The binder covers a largely helical face of a glutaredoxin domain-containing protein from Microbacterium. Alanines, glycines, prolines and a loop bearing two leucines make this surface mostly nonpolar, though it also holds several charged side chains.

Target sequence: MSVVTVWTKPGCGPCAAVKTALTAAKVPFVERDLSAPDAAEDLKRFQRRGLASTPITEYSVKAVPGLLPSEIGEVIDLWRSDHHVEQT

The starting binder is a nanobody (VHH): QVQLQESGGGLVQTGGSLRLSCKASGRIISIIMTAWSRQAPGKQREFVASILWSDGSTYYSGSVKGRFTVSRDNAKETVYLQMNDLKPEDSAVYYCAALILYEDGGSPEYGHYWGRGTQVTVSS

This is the structural model for those sequences.
Amino acid sequence: MSVVTVWTKPGCGPCAAVKTALTAAKVPFVERDLSAPDAAEDLKRFQRRGLASTPITEYSVKAVPGLLPSEIGEVIDLWRSDHHVEQT
Amino acid sequence: QVQLQESGGGLVQTGGSLRLSCKASGRIISIIMTAWSRQAPGKQREFVASILWSDGSTYYSGSVKGRFTVSRDNAKETVYLQMNDLKPEDSAVYYCAALILYEDGGSPEYGHYWGRGTQVTVSS
Repeated sequence: MSVVTVWTKPGCGPCAAVKTALTAAKVPFVERDLSAPDAAEDLKRFQRRGLASTPITEYSVKAVPGLLPSEIGEVIDLWRSDHHVEQT
Repeated sequence: QVQLQESGGGLVQTGGSLRLSCKASGRIISIIMTAWSRQAPGKQREFVASILWSDGSTYYSGSVKGRFTVSRDNAKETVYLQMNDLKPEDSAVYYCAALILYEDGGSPEYGHYWGRGTQVTVSS
């Protein structure tokens, strides 16, 4: 997975906060709807990991739920370690 | 570097109130998002409330919605958690965490930080 994915659902107010945080950190991301039919396999894999609700922020092997900055930051750190981003 | 310090915890009776503070210090350019979480002994850490600093939007877990209010003071780089109508199940160590743009050697950097926690105990 080459970019961060923010998994959302319709009407998810907290999902906007995650997207704003990633934008502020200049971390590119894509948004995907976890309730869409084409995400059925993704929903199953998250459920097996105990991740029941959106937002889910994912990159590579790391997926974190919710609005905790420390967990979102861990995903950002992993993404940056692969992309060697210098901040200016 | 940036540090977060929680304060305001203590012992209170059921139905009472407390106000927690989370003060950020360091060479901070801006705070992006602050969140409160809590952890009781033998339980998983749970999200309590958050605030997005750009527009002041707030988000609450279902268990605290209507009883807790998160707010900010931009001038003091401080976030507050006003906890009303406290119940024994609110007893926990409360942690703040933040995603922050800070200055490192004259250059902006992004980081995430957390405090050491403050104990809240609600007696019946």

Residues are numbered sequentially along each chain, not by an antibody scheme. Every complex here is a computed model, and every outcome is a prediction drawn from such models, not a measurement.

## Step 1: Y59F

Problem: The binder's Tyr59, in CDR2, lies against target Gly13, Pro14, Ala17 and Leu67. What happens when Y59F removes its hydroxyl?

Solution: The score is essentially unchanged, and the start remains the working design. Phe59 keeps the same partners, suggesting that the ring does the packing.

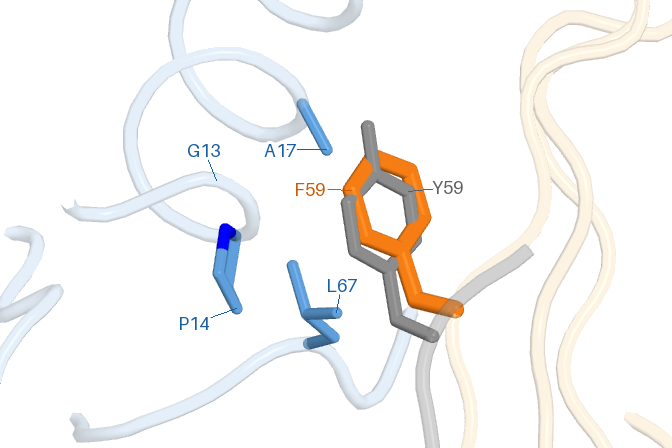
Y59F is shown with the old side chain in gray, the new in orange, and target Gly13, Pro14, Ala17 and Leu67 in blue. Here and below, any dashes link polar atoms that lie close in one sampled model; only those that persist from model to model count as bonds in the text.

## Step 2: H112F

Problem: In CDR3, His112 touches target Ser70 and Gly73 and hydrogen-bonds to Asp77. How does H112F fare?

Solution: It is far inferior by the score. No reliable binding arrangement emerges, plausibly because phenylalanine cannot hydrogen-bond to the aspartate.

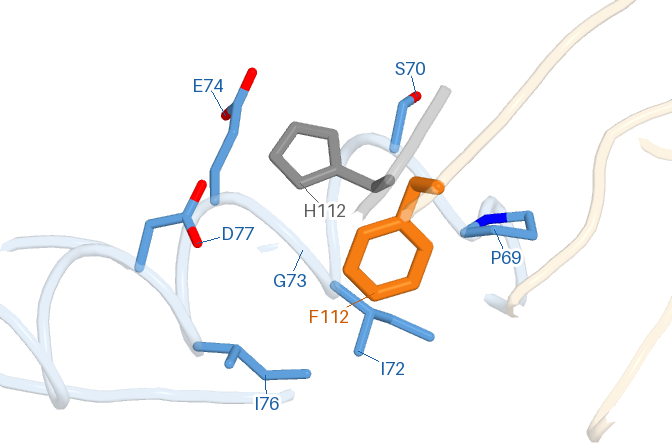
H112F appears beside target Ser70, Gly73 and Asp77.

## Step 3: I32L/P108D/E109D

Problem: CDR1's Ile32 meets target Ala21 and Ala24. In CDR3, Pro108 has no lasting partner and Glu109 touches target Gln87. What does I32L/P108D/E109D do?

Solution: The variant is inferior by the score, and its placement is uncertain. Altered branching or the loss of proline's stiffness could be responsible, but the edits cannot be separated.

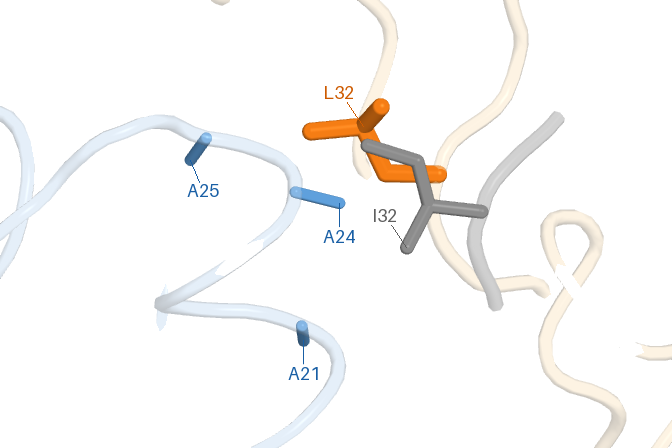
I32L is drawn with target Ala21, Ala24 and Ala25.

## Step 4: T34S/L52Y/Y110R

Problem: CDR1's Thr34 grazes target Pro69, and CDR2's Leu52 rests on target Ala17 and Thr20. CDR3's Tyr110 contacts target Ala24, Ala25 and Arg80, with hydrogen bonds to Ala24 and Gln87. What follows from T34S/L52Y/Y110R?

Solution: By the score, it is far inferior. The complex is not confidently modeled; extra bulk at 52 or charge at 110 may suit this alanine-rich helix poorly.

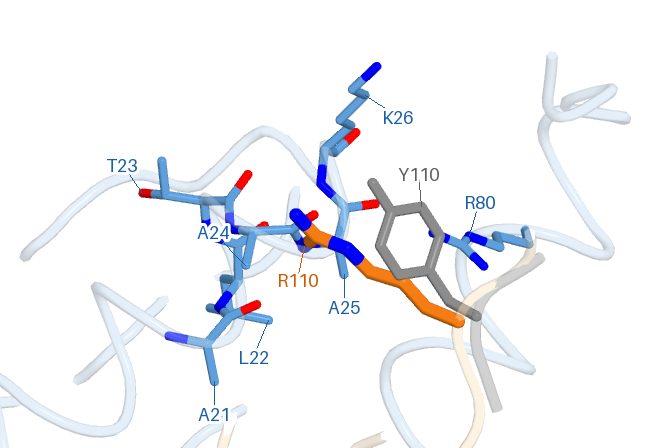
Y110R is overlaid on the earlier pose, near target Ala24, Ala25 and Arg80.

## Step 5: I32T/A98S

Problem: Binder Ile32 sits on target Ala21 and Ala24, while CDR3's Ala98 brushes target Pro69. What if I32T/A98S puts a hydroxyl at each?

Solution: The result is about level by the score and is not kept. Both residues retain their contacts, and binder Tyr110 gains target Ile76. Threonine, branched like isoleucine, seems an adequate substitute.

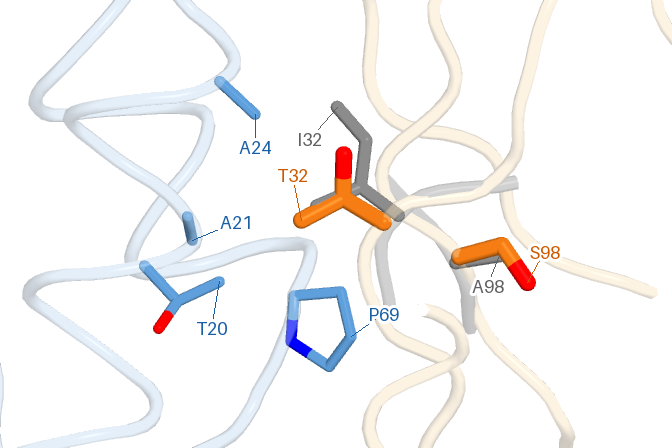
I32T/A98S appears with target Thr20, Ala21, Ala24 and Pro69.

## Step 6: I32T/Y59F

Problem: Binder Ile32 touches target Ala21 and Ala24, and binder Tyr59 covers the patch around target Pro14. How do two familiar edits combine in I32T/Y59F?

Solution: The pair is superior by the score and becomes the working design. Thr32 adds target Thr20 and Phe59 holds its patch, while binder Met33 and Tyr110 stop packing against target Pro69 and Arg80, respectively. Neither edit helps in its earlier setting, so the gain may need both.

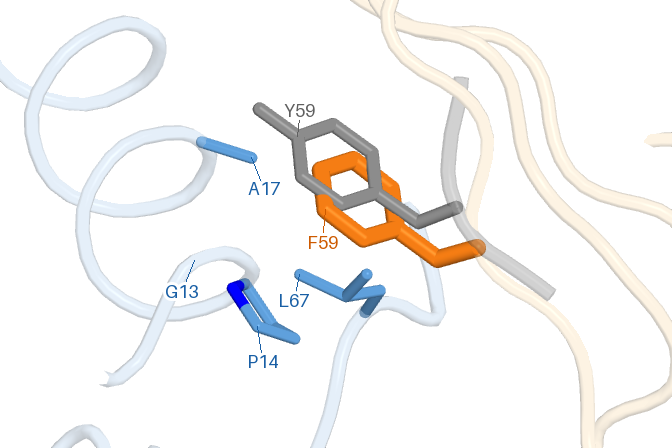
Y59F faces target Gly13, Pro14, Ala17 and Leu67.

## Step 7: T34S/L52F/H112W

Problem: Binder Thr34 has no regular partner, Leu52 meets target Ala17 and Thr20, and binder His112 bonds to target Asp77. What comes of T34S/L52F/H112W?

Solution: This variant is far inferior by the score, with no dependable pose. Either larger side chain might crowd the helix opposite it.

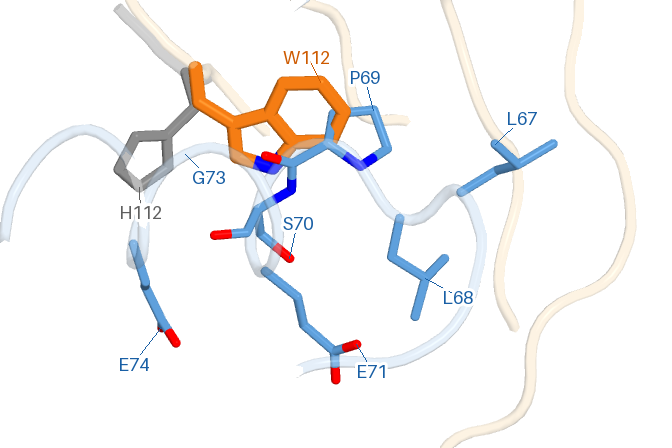
H112W is overlaid on the earlier pose, near target Pro69, Ser70 and Gly73.

## Step 8: S30R/A98S/Y110V

Problem: CDR1's Ser30 makes no lasting contact, and binder Ala98 grazes target Pro69. Binder Tyr110 lies on target Ala24 and Ala25, its backbone bonding to Arg80. How does S30R/A98S/Y110V compare?

Solution: It is superior by the score, and all three edits carry forward. Arg30 leans on target Ala24 and hydrogen-bonds to its backbone, while Ser98 stays marginal. Val110 keeps the backbone bond and nestles among target Ala25, Val27 and Ile76. Binder Leu99 also shifts from target Pro69 to Ile76. Closer nonpolar packing and the added bond may both contribute, but no edit is isolated.

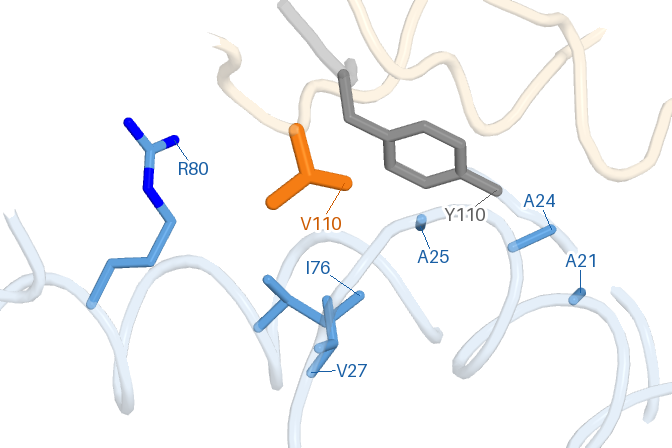
Y110V is drawn among target Ala25, Val27, Ile76 and Arg80.

## Step 9: R30D/E109K

Problem: Binder Arg30 bonds to target Ala24, and binder Glu109 now forms a salt bridge with target Arg80. What if R30D/E109K reverses both charges?

Solution: The reversal is far inferior by the score. Asp30 loses steady contact, Lys109 only skims target Gln87, and nearby packing rearranges. Losing the two polar links is a likely cause.

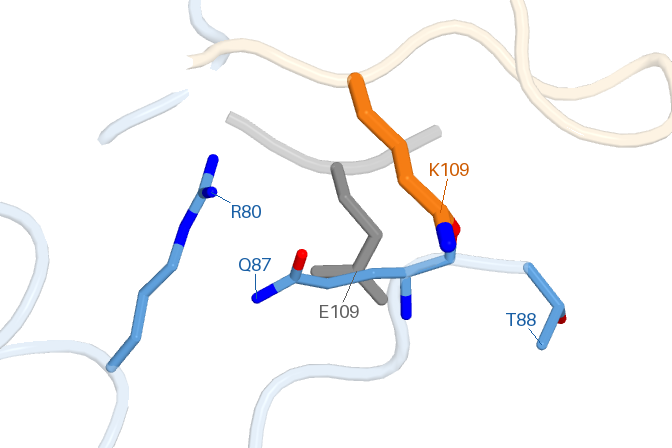
E109K appears with target Arg80, Gln87 and Thr88.

## Step 10: R30V/M33F/H112Y

Problem: Binder Arg30 and His112 bond to target Ala24 and Asp77, respectively. CDR1's Met33 now touches target Ala21, Leu67 and Pro69. What does R30V/M33F/H112Y bring?

Solution: The design is far inferior by the score and cannot be placed reliably. Valine cannot reproduce arginine's bond, and either new ring may be too bulky.

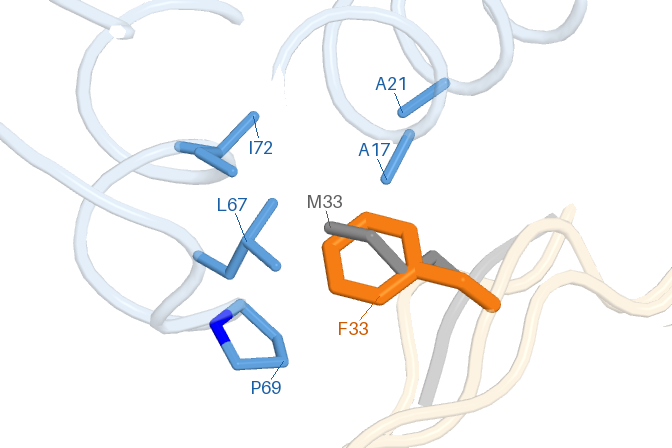
M33F is shown amid target Ala21, Leu67, Pro69 and Ile72.

## Step 11: A35T/L101E/H112K

Problem: CDR1's Ala35 meets target Pro69, CDR3's Leu101 meets target Ala25 and Lys26, and binder His112 bonds to target Asp77. How does A35T/L101E/H112K perform?

Solution: It proves far inferior by the score, without a trustworthy pose. The new charges look complementary to target Lys26 and Asp77, but may not repay the packing they disturb; threonine could also crowd the proline.

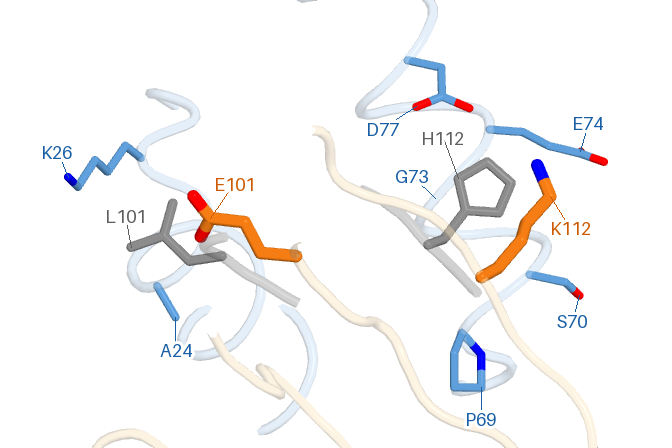
H112K and L101E appear with target Lys26, Ser70, Gly73 and Asp77.

## Step 12: L99E

Problem: CDR3's Leu99 rests against target Ile76. What is the effect of L99E?

Solution: This edit alone leaves the design far inferior by the score. No convincing complex forms in the model, probably because burying a carboxylate against isoleucine is costly.

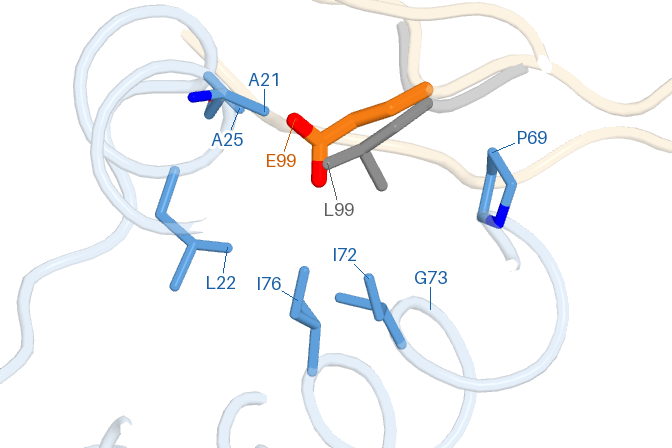
L99E is overlaid on the earlier pose, near target Pro69, Ile72 and Ile76.

## Step 13: F59M

Problem: Binder Phe59 spans target Gly13, Pro14, Ala17 and Leu67. What happens when F59M substitutes a flexible nonpolar chain?

Solution: Methionine is far inferior by the score, and the pose is unresolved. Since tyrosine and phenylalanine both serve here, the patch appears to favor a flat ring.

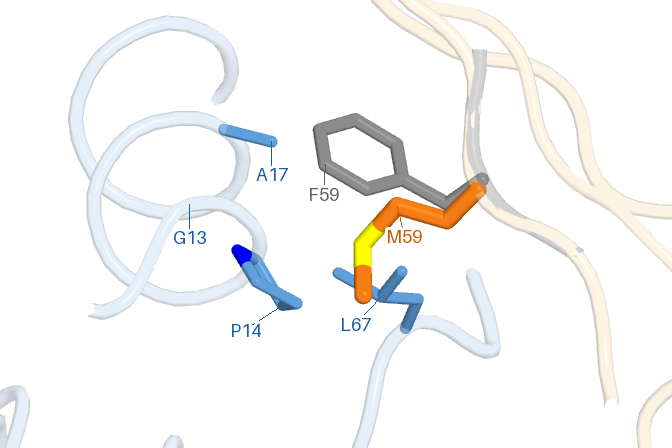
F59M is overlaid on the earlier pose, near target Gly13, Pro14, Ala17 and Leu67.

## Step 14: S98L/V110K

Problem: Binder Ser98 hardly reaches target Pro69, while binder Val110 contacts target Ala25, Val27, Ile76 and Arg80. Where does S98L/V110K land?

Solution: It is far inferior by the score, with no clear docking. Lysine would bring positive charge into a nonpolar site beside an arginine, though leucine's bulk may matter too.

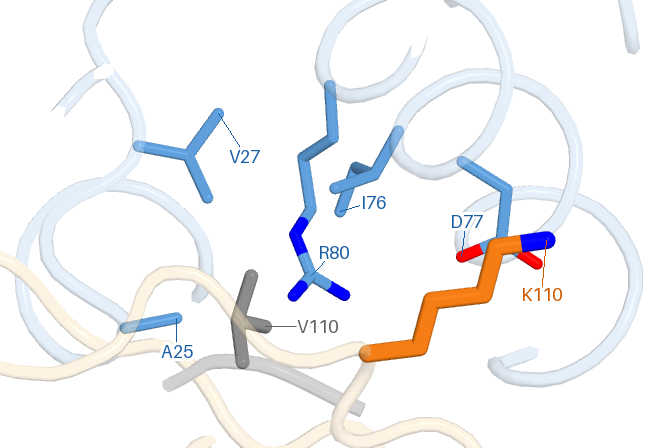
V110K is overlaid on the earlier pose, near target Val27, Ile76 and Arg80.

## Step 15: M33L

Problem: Binder Met33 touches target Ala21, Leu67 and Pro69. What does the shorter, branched side chain of M33L do?

Solution: Leucine is superior by the score and joins the working design. It keeps target Ala21 and Pro69 but loses Leu67, so contacts alone do not explain the gain. Its lower flexibility may help.

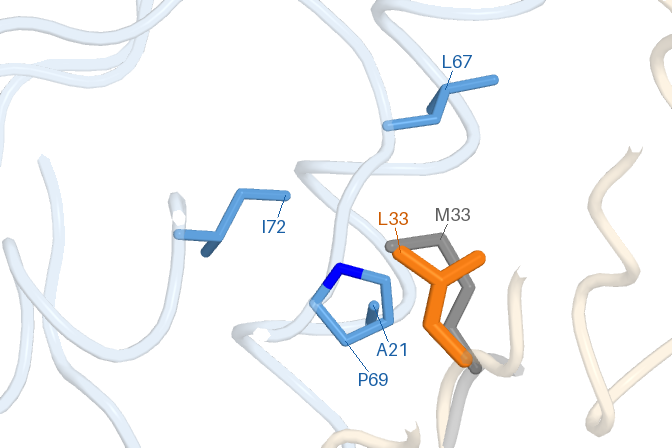
M33L is drawn with target Ala21, Leu67, Pro69 and Ile72.

## Step 16: L101M

Problem: Binder Leu101 lies against target Ala25 and Lys26. How does the opposite exchange, L101M, turn out?

Solution: By the score, it is inferior. Met101 keeps both partners, but binder Val110 loses target Val27, hinting at disturbed packing nearby.

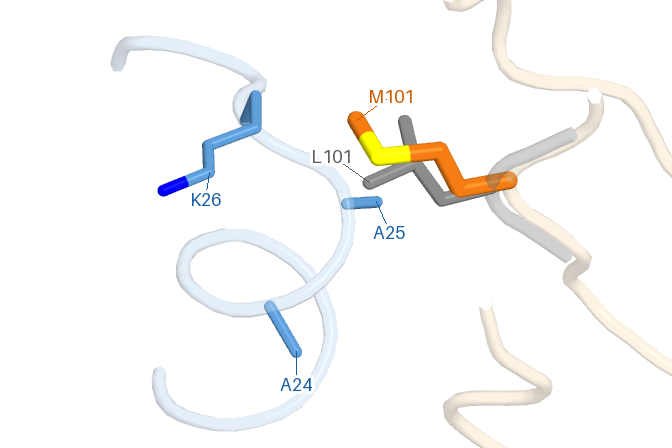
L101M appears beside target Ala24, Ala25 and Lys26.

## Step 17: H112F

Problem: Binder His112 still meets target Ser70 and Gly73 and bonds to Asp77. What does H112F do in the current working design?

Solution: It is again far inferior by the score, with no credible pose. The same result in two backgrounds supports a need for histidine's compact, hydrogen-bonding ring.

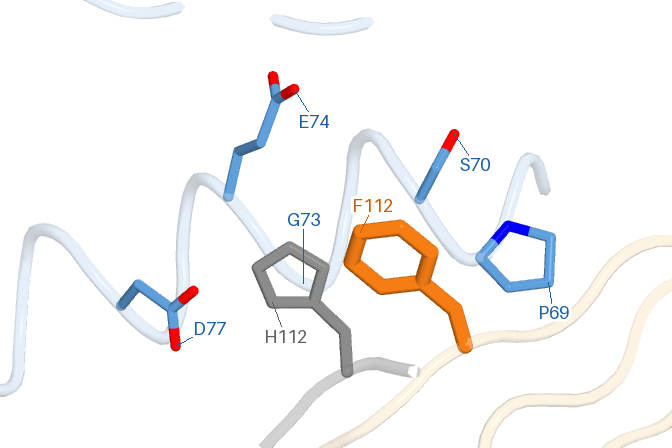
H112F is shown with target Ser70, Gly73, Glu74 and Asp77.

## What the target favors

The best design comes from step 15 and carries S30R/I32T/M33L/Y59F/A98S/Y110V. It is far superior to the start by the score, and its interface is confidently predicted.

Final sequence: QVQLQESGGGLVQTGGSLRLSCKASGRIIRITLTAWSRQAPGKQREFVASILWSDGSTFYSGSVKGRFTVSRDNAKETVYLQMNDLKPEDSAVYYCASLILYEDGGSPEVGHYWGRGTQVTVSS

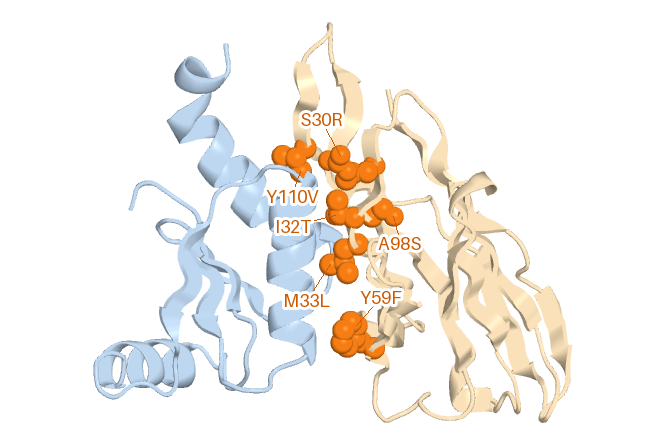
The final complex shows the target in pale blue and the binder in pale orange, with side chains that differ from the start as orange spheres.

The predictions favor a binder that covers this face with an aromatic ring at 59 and mostly compact, nonpolar side chains: leucines at 33, 99 and 101, along with Thr32, Leu52 and Val110, whose support comes only from combined edits. In the framework, the untested Phe47 covers target Leu67 and Leu68, and binder Arg45 pairs with target Glu71.

Around that packing, the models favor three polar links: binder His112 to target Asp77, binder Glu109 to target Arg80, and binder Arg30 to the backbone of target Ala24. Histidine has the firmest evidence, since every variant replacing it is far inferior by the score.

The predictions disfavor a negative charge at binder position 99 and the loss of the ring at 59. Less certainly, because these edits come in groups, they also disfavor positive charge at 110, reversed charges at 30 and 109, and aromatic bulk at 33 or 52.